# Side-chain recognition between a minibinder and a Microcystis HNH domain-containing protein

The target, an HNH domain-containing protein from Microcystis: MANNRFPRPELLLHPNIPKPLHGINPRTILGQKWWNAQRQLAYAEQDYHCWACGIHKTSAKYHRWLEAHEVYDIDYGTGRVEMKEVCALCHSCHQYIHDGRMQKLFEQGKLSFEKYIDILAHGERLVKDYLTEVAINYRGQTWKKPFEGTFPFQDTFPDVTVPGLPRPVQSQVDWQEWHLVVEGREYYTRFSDVQEWTDYYQWLHRNNLTDNFQIFAQFKESK

The starting minibinder, 65 residues long: MLTIEEVLREFFFAAMRAESPEELEEAFRQFRQFYRRNRRNMSEDEYFLYQFILFFFIFEYELFR

Predicted structure:
Amino acid sequence: MANNRFPRPELLLHPNIPKPLHGINPRTILGQKWWNAQRQLAYAEQDYHCWACGIHKTSAKYHRWLEAHEVYDIDYGTGRVEMKEVCALCHSCHQYIHDGRMQKLFEQGKLSFEKYIDILAHGERLVKDYLTEVAINYRGQTWKKPFEGTFPFQDTFPDVTVPGLPRPVQSQVDWQEWHLVVEGREYYTRFSDVQEWTDYYQWLHRNNLTDNFQIFAQFKESK
Amino acid sequence: MLTIEEVLREFFFAAMRAESPEELEEAFRQFRQFYRRNRRNMSEDEYFLYQFILFFFIFEYELFR
């Protein structure tokens, strides 16, 4: 569902890129110069406000700058992953999307309890308010605010992994059909399954070639 | 054997009983570990209970600040 409003808290619901495409990303394909241009455009587009929460960069809690993040349109029926835009996020919103990384850092003692719970509170309030608003206004009707366990919103986001919702991303697409679309070109995974991917990554590791992983994953540029 | 709801309620009570930020943090660590291990198997009702308890942890943390 396209939404032109601002801010766009639904950006915090953006799913992880599918595993077959790990190691393939627009930055390494198109280079740092291209990426720097994209992120500068994103920062300026909303007058240096976070696209998810609307805070101006100078009022952001942890850093007084924005961080860029790719936004993809993922077709789980075909395996097509199209880069739609680059968005600009404050540190709190950007880290919230990477909740798995935050959890690992917290368990390792590298992320303080204060910072972690603050980032979770920030993102969860935005997501809760957004999901509540969508459920209340779905089909153009005003509903009582849903309490736990009611999400008519589910028909709108059937394949999206939301932090905390038991809705894993599911796809019947073969691994080799997954592809990234960026700047009009298609980049396919070269791997048939997770085992082949793992074996190749382990081979690279044993040979001190892990820095080259993305290059090999991108050799299958078109169908 | 405890259900996901029963375990979540135990975390709610652990947050209520915490008498220091250190106790709250340890309960929170276990709560987040439980959530991430089980999130794919949680119903919508269980997720909203989780979210309620998360906000309660946030509230309790603010009382200690």

The site is largely helical. Binder helix 2 lies against a nonpolar patch formed by target F106, F113, Y116, I117 and L120, and extends to target D99, Q103 and E107. Binder helix 3 runs from target G164, in a loop, past target E124, R125 and K128 and back to the patch.

Every structure described here, and every gain, loss or tie in binding, is a computational estimate rather than a measurement. Each candidate is made from the best design so far, called the reference, and compared with it.

Candidate 1 is R36K+F48Y. Binder R36 forms a salt bridge with target D99 and rests against target Q103, while binder F48 has no stable partner. With these changes, the predicted hold on the target is essentially unchanged, and the starting design remains the reference. K36 keeps the Q103 contact but loses the bridge, and Y48 finds no partner either. The bridge may therefore contribute little.

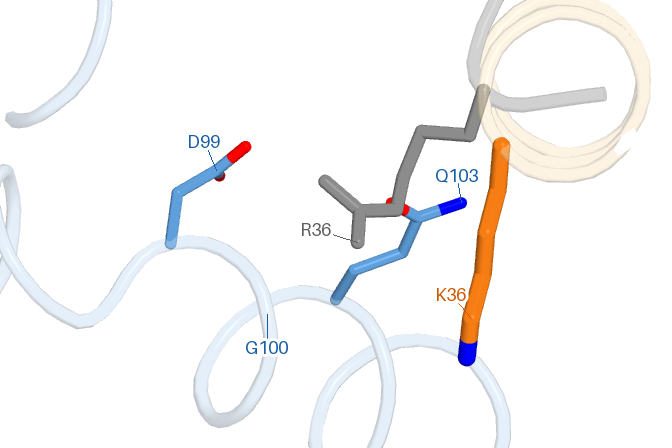
R36K beside target D99, G100 and Q103, with the old side chain in gray, the new one in orange and target residues in blue. In every panel, a dashed line is a polar contact in that particular model; the discussion ignores those that don't recur across predictions.

Candidate 2 is R29H+F55L. Binder R29 lies against target F106 and hydrogen-bonds to its backbone, and binder F55 covers target E124, R125 and K128. In the prediction, this mutant looks like a step backward and is dropped. It cannot be placed reliably on the target. Histidine may be too short to preserve the backbone bond, but the two changes cannot be separated.

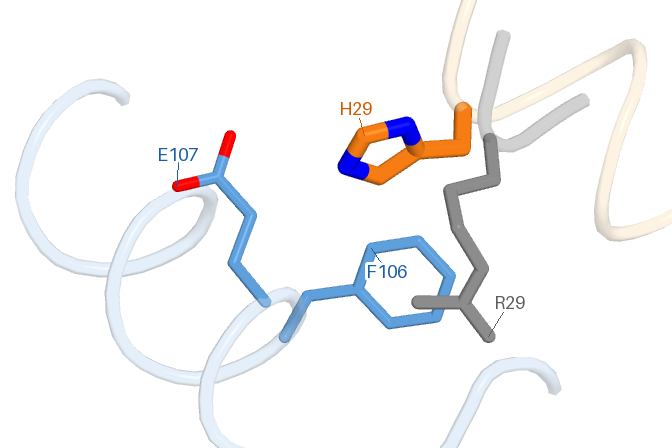
R29H with target F106 and E107.

Candidate 3 is F55Y+I58A. Binder F55 lies over target E124, R125 and K128, and binder I58 meets target I117 and A121. With both changes in place, the target is predicted to be engaged less well than by the reference. No dependable pose emerges. Alanine plausibly leaves a gap in the nonpolar packing, though the added hydroxyl at position 55 could also matter.

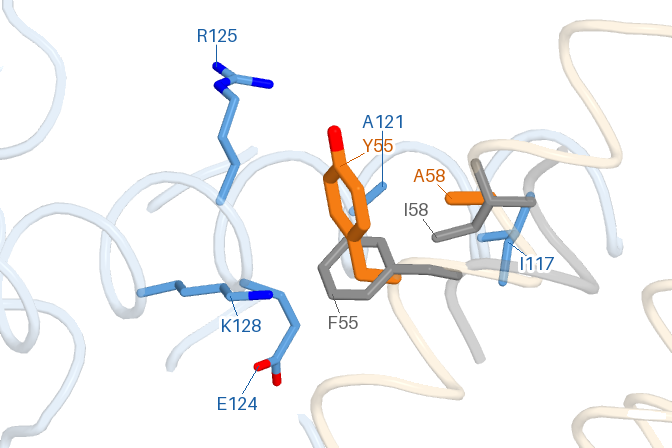
F55Y+I58A with target I117, A121, E124, R125 and K128.

Candidate 4 is F48D+I58E. Binder F48 makes no lasting contact, whereas I58 sits on target I117 and A121. If these changes are applied, binding is expected to go down. The bound arrangement is uncertain, but a carboxylate would be costly to bury against those nonpolar residues. An effect of D48 cannot be excluded.

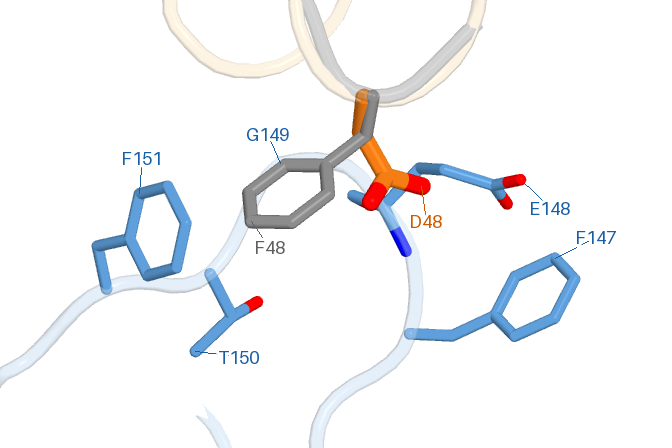
F48D, laid onto the reference pose, with target F147, E148, G149, T150 and F151.

Candidate 5 is M42F+Y47W. Binder M42, in a loop, grazes target P166, while binder Y47 hydrogen-bonds to target E124 and touches target G164. Introduced into this binder, the pair is a large improvement for predicted binding, and the candidate becomes the reference. W47 lies against target P163 and G164 and hydrogen-bonds to the backbone of target L165, while F42 has no steady partner. The binder shifts, losing the contacts of its R32, R36 and Q51 with target L120, D99 and E124, respectively. The broad indole ring and its NH donor seem suited to the target loop, although neither change is tested alone.

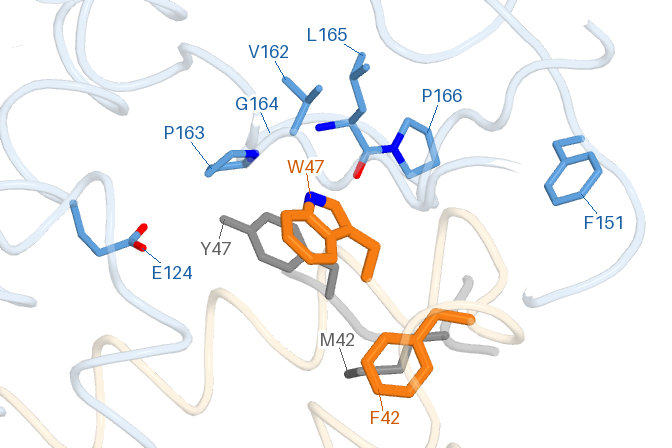
M42F+Y47W with target E124, F151 and V162 through P166.

Candidate 6 is Q51R. In the new reference, binder Q51 only brushes target E124. With Q51R, the modelled hold on the target tightens, and the change is carried forward. R51 forms a salt bridge with E124, and binder R40 gains a contact with target P168. Arginine probably supplies both the reach and the complementary charge that glutamine lacks.

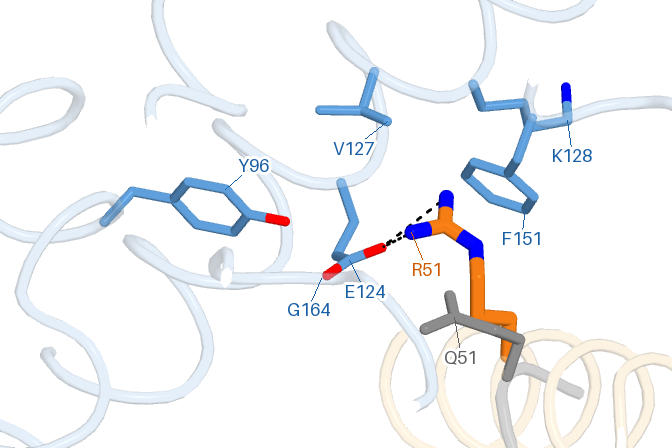
Q51R with target Y96, E124, V127, K128, F151 and G164.

Candidate 7 is R36Y+F52S. Binder R36 now rests only on target Q103, and binder F52 has no persistent contact. As computed, the mutant looks like an improvement and becomes the reference. Y36 fits against target D99, G100 and Q103 and hydrogen-bonds to both the backbone and side chain of D99, while S52 stays unengaged. Binder E25, R32 and Q33 lose interactions with target F106, Q103 and E107, respectively. The tyrosine's combination of packing and hydrogen bonding is the likelier source of the gain, but S52 may contribute.

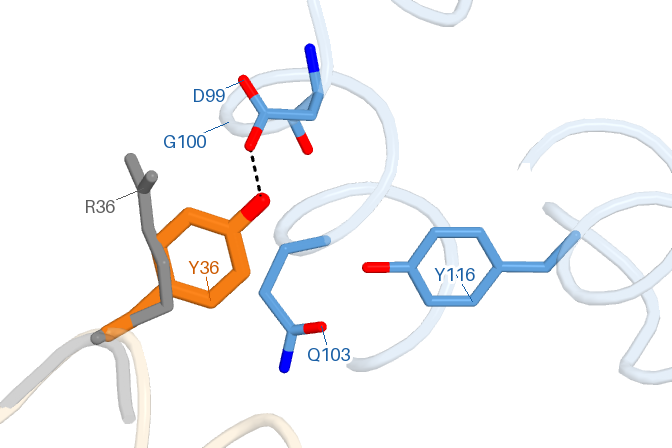
R36Y with target D99, G100, Q103 and Y116.

Candidate 8 is E25K+Q33R. Binder E25 touches target F113, and binder Q33 skims target Q103 and E107. With the pair in place, the target is predicted to be engaged about as well as by the reference, which stands. K25 contacts target F106 as well as F113, and R33 forms a salt bridge with E107, but binder R29 loses its hydrogen bond to the F106 backbone. The gains and the loss may cancel.

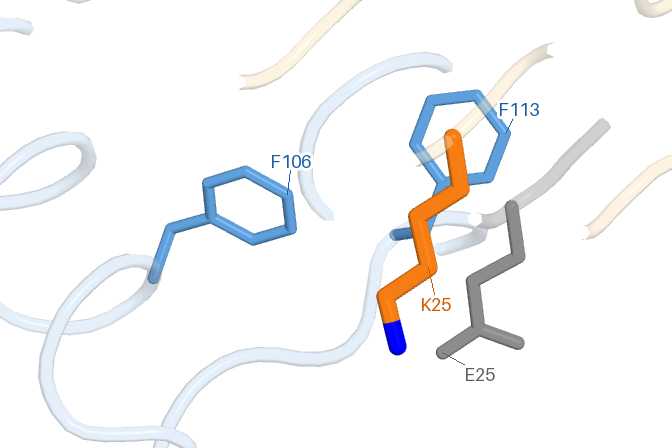
E25K with target F106 and F113.

Candidate 9 is I58Q+Y61E. Binder I58 contacts target I117 and A121, and binder Y61 covers target F113, E114 and I117. If both are replaced in this way, binding is expected to fall sharply. No reliable pose is found. The likely cause is the exchange of two packing groups for polar ones, which would also bring a negative charge near target E114.

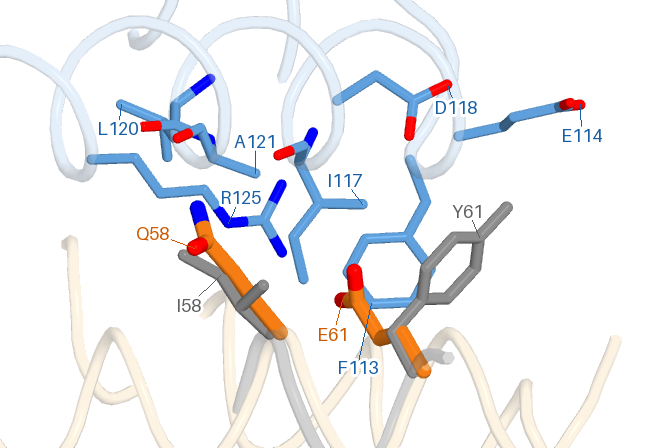
I58Q+Y61E, laid onto the reference pose, with target residues including F113, E114, I117 and A121.

Candidate 10 is R51M. Binder R51 forms the salt bridge with target E124. Introduced alone, the change is a setback for predicted binding. M51 still touches E124 but cannot pair with its charge, and the bridge from binder R65 to target D118 also disappears. This suggests that a long side chain is not enough at position 51 and that the charge matters.

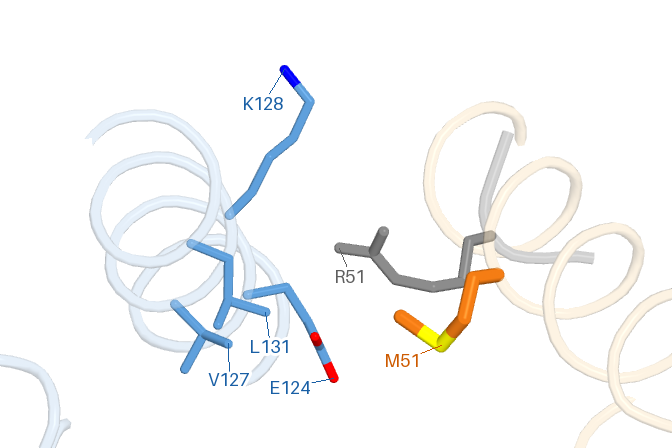
R51M with target E124, V127, K128 and L131.

Candidate 11 is L54Q. Binder L54 leans on target E124. With L54Q, the computed hold on the target loosens. Q54 hydrogen-bonds to E124 and some contacts appear elsewhere, while binder F55 loses touch with target K128. The new bond apparently does not repay the loss of leucine's nonpolar packing and the cost of stripping water from an amide.

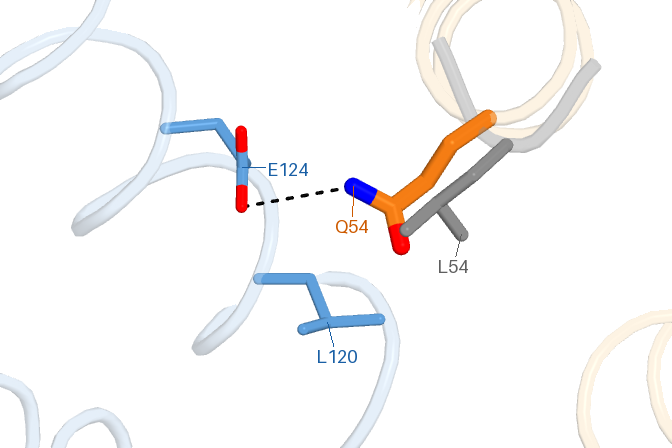
L54Q with target L120 and E124.

Candidate 12 is Q33R+F55A. Binder Q33 scarcely reaches target Q103 and E107, while binder F55 spans target E124, R125 and K128. In the model, this mutant looks like a wash and is not kept. A55 makes no lasting contact, but R33 and binder R29 both form salt bridges with E107, and binder E25 regains target F106. Either these gains offset the missing ring, or F55 contributes less than its contacts suggest.

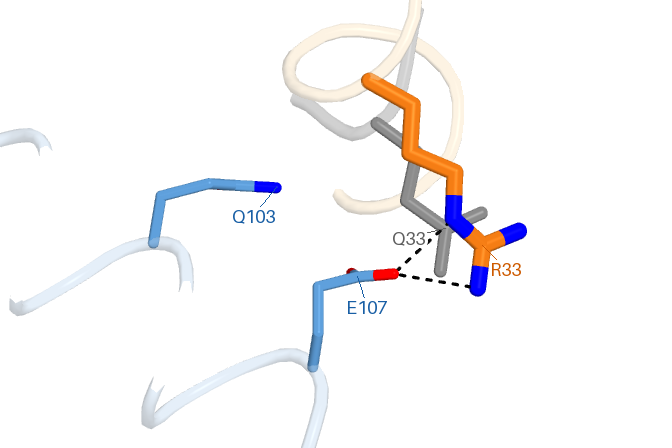
Q33R with target Q103 and E107.

Candidate 13 is R32E+Y61V. Binder R32 hydrogen-bonds to target Y116 and touches target L120, and binder Y61 lies on target F113, E114 and I117. With these changes in place, predicted engagement is far poorer than with the reference. The pose is unresolved. Glutamate could be repelled by nearby target D99, and valine would cover less surface than tyrosine, so either change may be responsible.

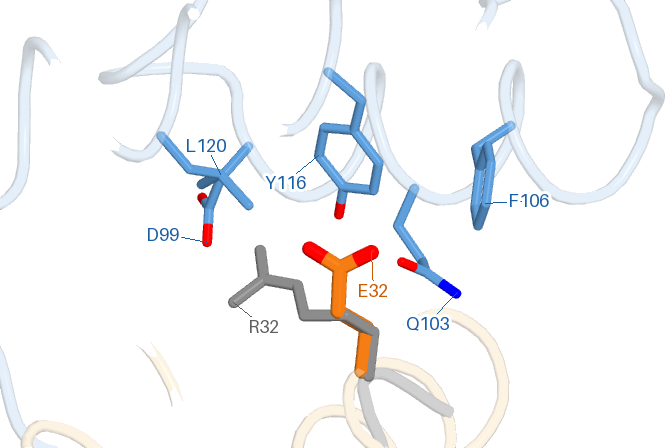
R32E, laid onto the reference pose, with target D99, Q103, F106, Y116 and L120.

Candidate 14 is F28Y+Q33E. Binder F28 nestles among target F106, F113, Y116, I117 and L120, whereas binder Q33 only grazes target Q103 and E107. If the pair is applied, binding is expected to drop steeply. No trustworthy pose remains. A hydroxyl may fit poorly in so nonpolar a pocket, and E33 would face the like charge of E107.

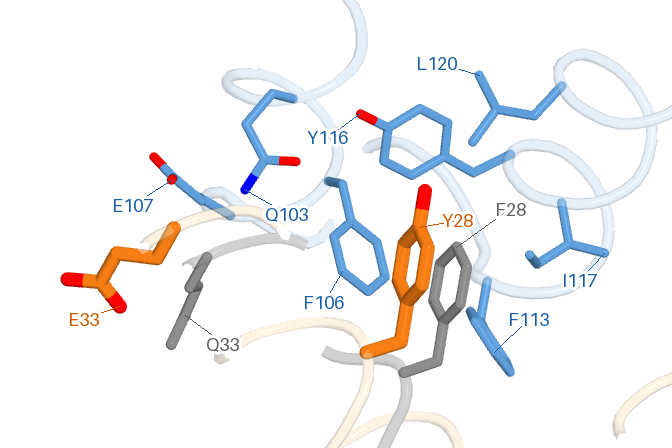
F28Y+Q33E with target Q103, F106, E107, F113, Y116, I117 and L120.

Candidate 15 is P21I. Binder P21 makes only glancing contact with target F113. In this binder, the change is neutral for predicted binding and is not retained. I21 settles against F113, but the pose shifts and binder R65 loses its salt bridge with target D118. One contact seems to be traded for another.

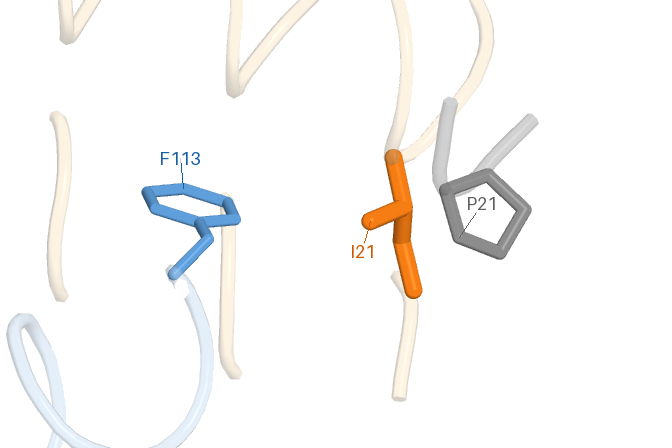
P21I with target F113.

Candidate 16 is R29L+Y36S. Binder R29 touches target F106 and bonds to its backbone, while binder Y36 engages target D99, G100 and Q103. With these changes, the predicted hold weakens. L29 lies against target F106 and E107 without the hydrogen bond, and S36 hardly reaches Q103. Binder E25 and R32 regain interactions with F106 and Q103, respectively, but these apparently cannot replace the lost ring and the hydrogen bonds at both positions.

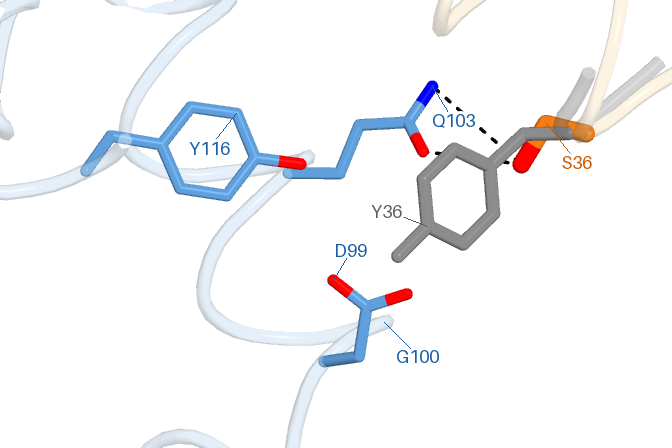
Y36S with target D99, G100, Q103 and Y116.

Candidate 17 is L54K. Binder L54 rests against target E124. By prediction, the mutant looks like a large step backward. K54 forms a salt bridge with E124, but the binder shifts. Although some contacts are gained, binder R32 leaves target L120 and binder F55 leaves target K128. As with glutamine, a polar partner for E124 seems a poor substitute for nonpolar packing at this position.

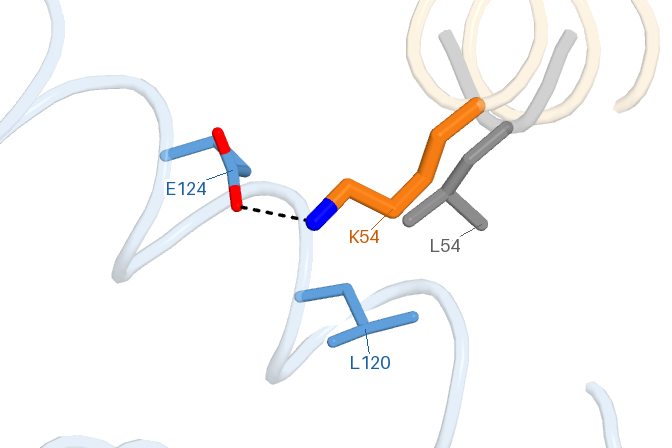
L54K with target L120 and E124.

The best design overall is candidate 7, which carries R36Y+M42F+Y47W+Q51R+F52S. It is predicted to bind far better than the starting design, and its interface is modelled with confidence.

Its sequence is: MLTIEEVLREFFFAAMRAESPEELEEAFRQFRQFYYRNRRNFSEDEWFLYRSILFFFIFEYELFR

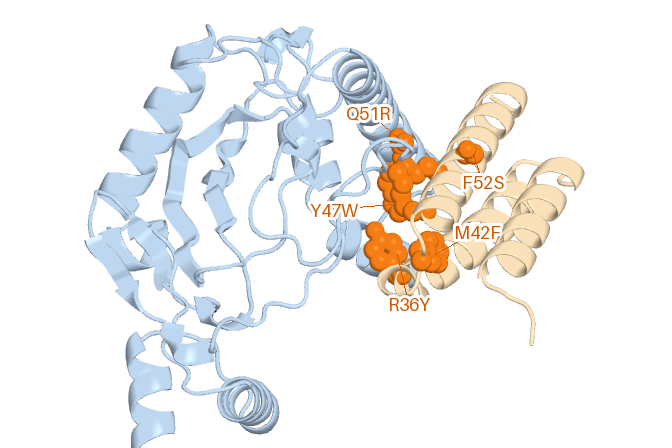
The final complex, with the target in pale blue, the binder in pale orange and side chains that differ from the start as orange spheres.

The predictions favor a binder that covers the target's nonpolar patch with large hydrophobic groups. Binder F28 sits at its center, and binder I58 and Y61 cover the surface around target I117. Binder R29 and R32 add hydrogen bonds to the target F106 backbone and target Y116. Every candidate altering one of these five positions is predicted to bind less well, though always with a second change present.

Around the patch, the predictions favor aromatic side chains that can also hydrogen-bond: tyrosine at binder position 36 against target D99, and tryptophan at 47 against the target loop at G164. Each arrives with a companion change, so its own share is inferred. The clearest evidence concerns target E124, which is best met by arginine at binder position 51 and nonpolar leucine at 54.

The changes to avoid are polar or charged residues at binder position 54 and probably 58, loss of the positive charge at 51, and, less certainly, smaller side chains at 36, 58 and 61, a hydroxyl at 28 or acids at 32 and 33. Extra contacts from binder positions 21, 25 and 33 bring no net predicted gain in the combinations tried. On this target, a new salt bridge appears to help only when the surrounding interactions are preserved.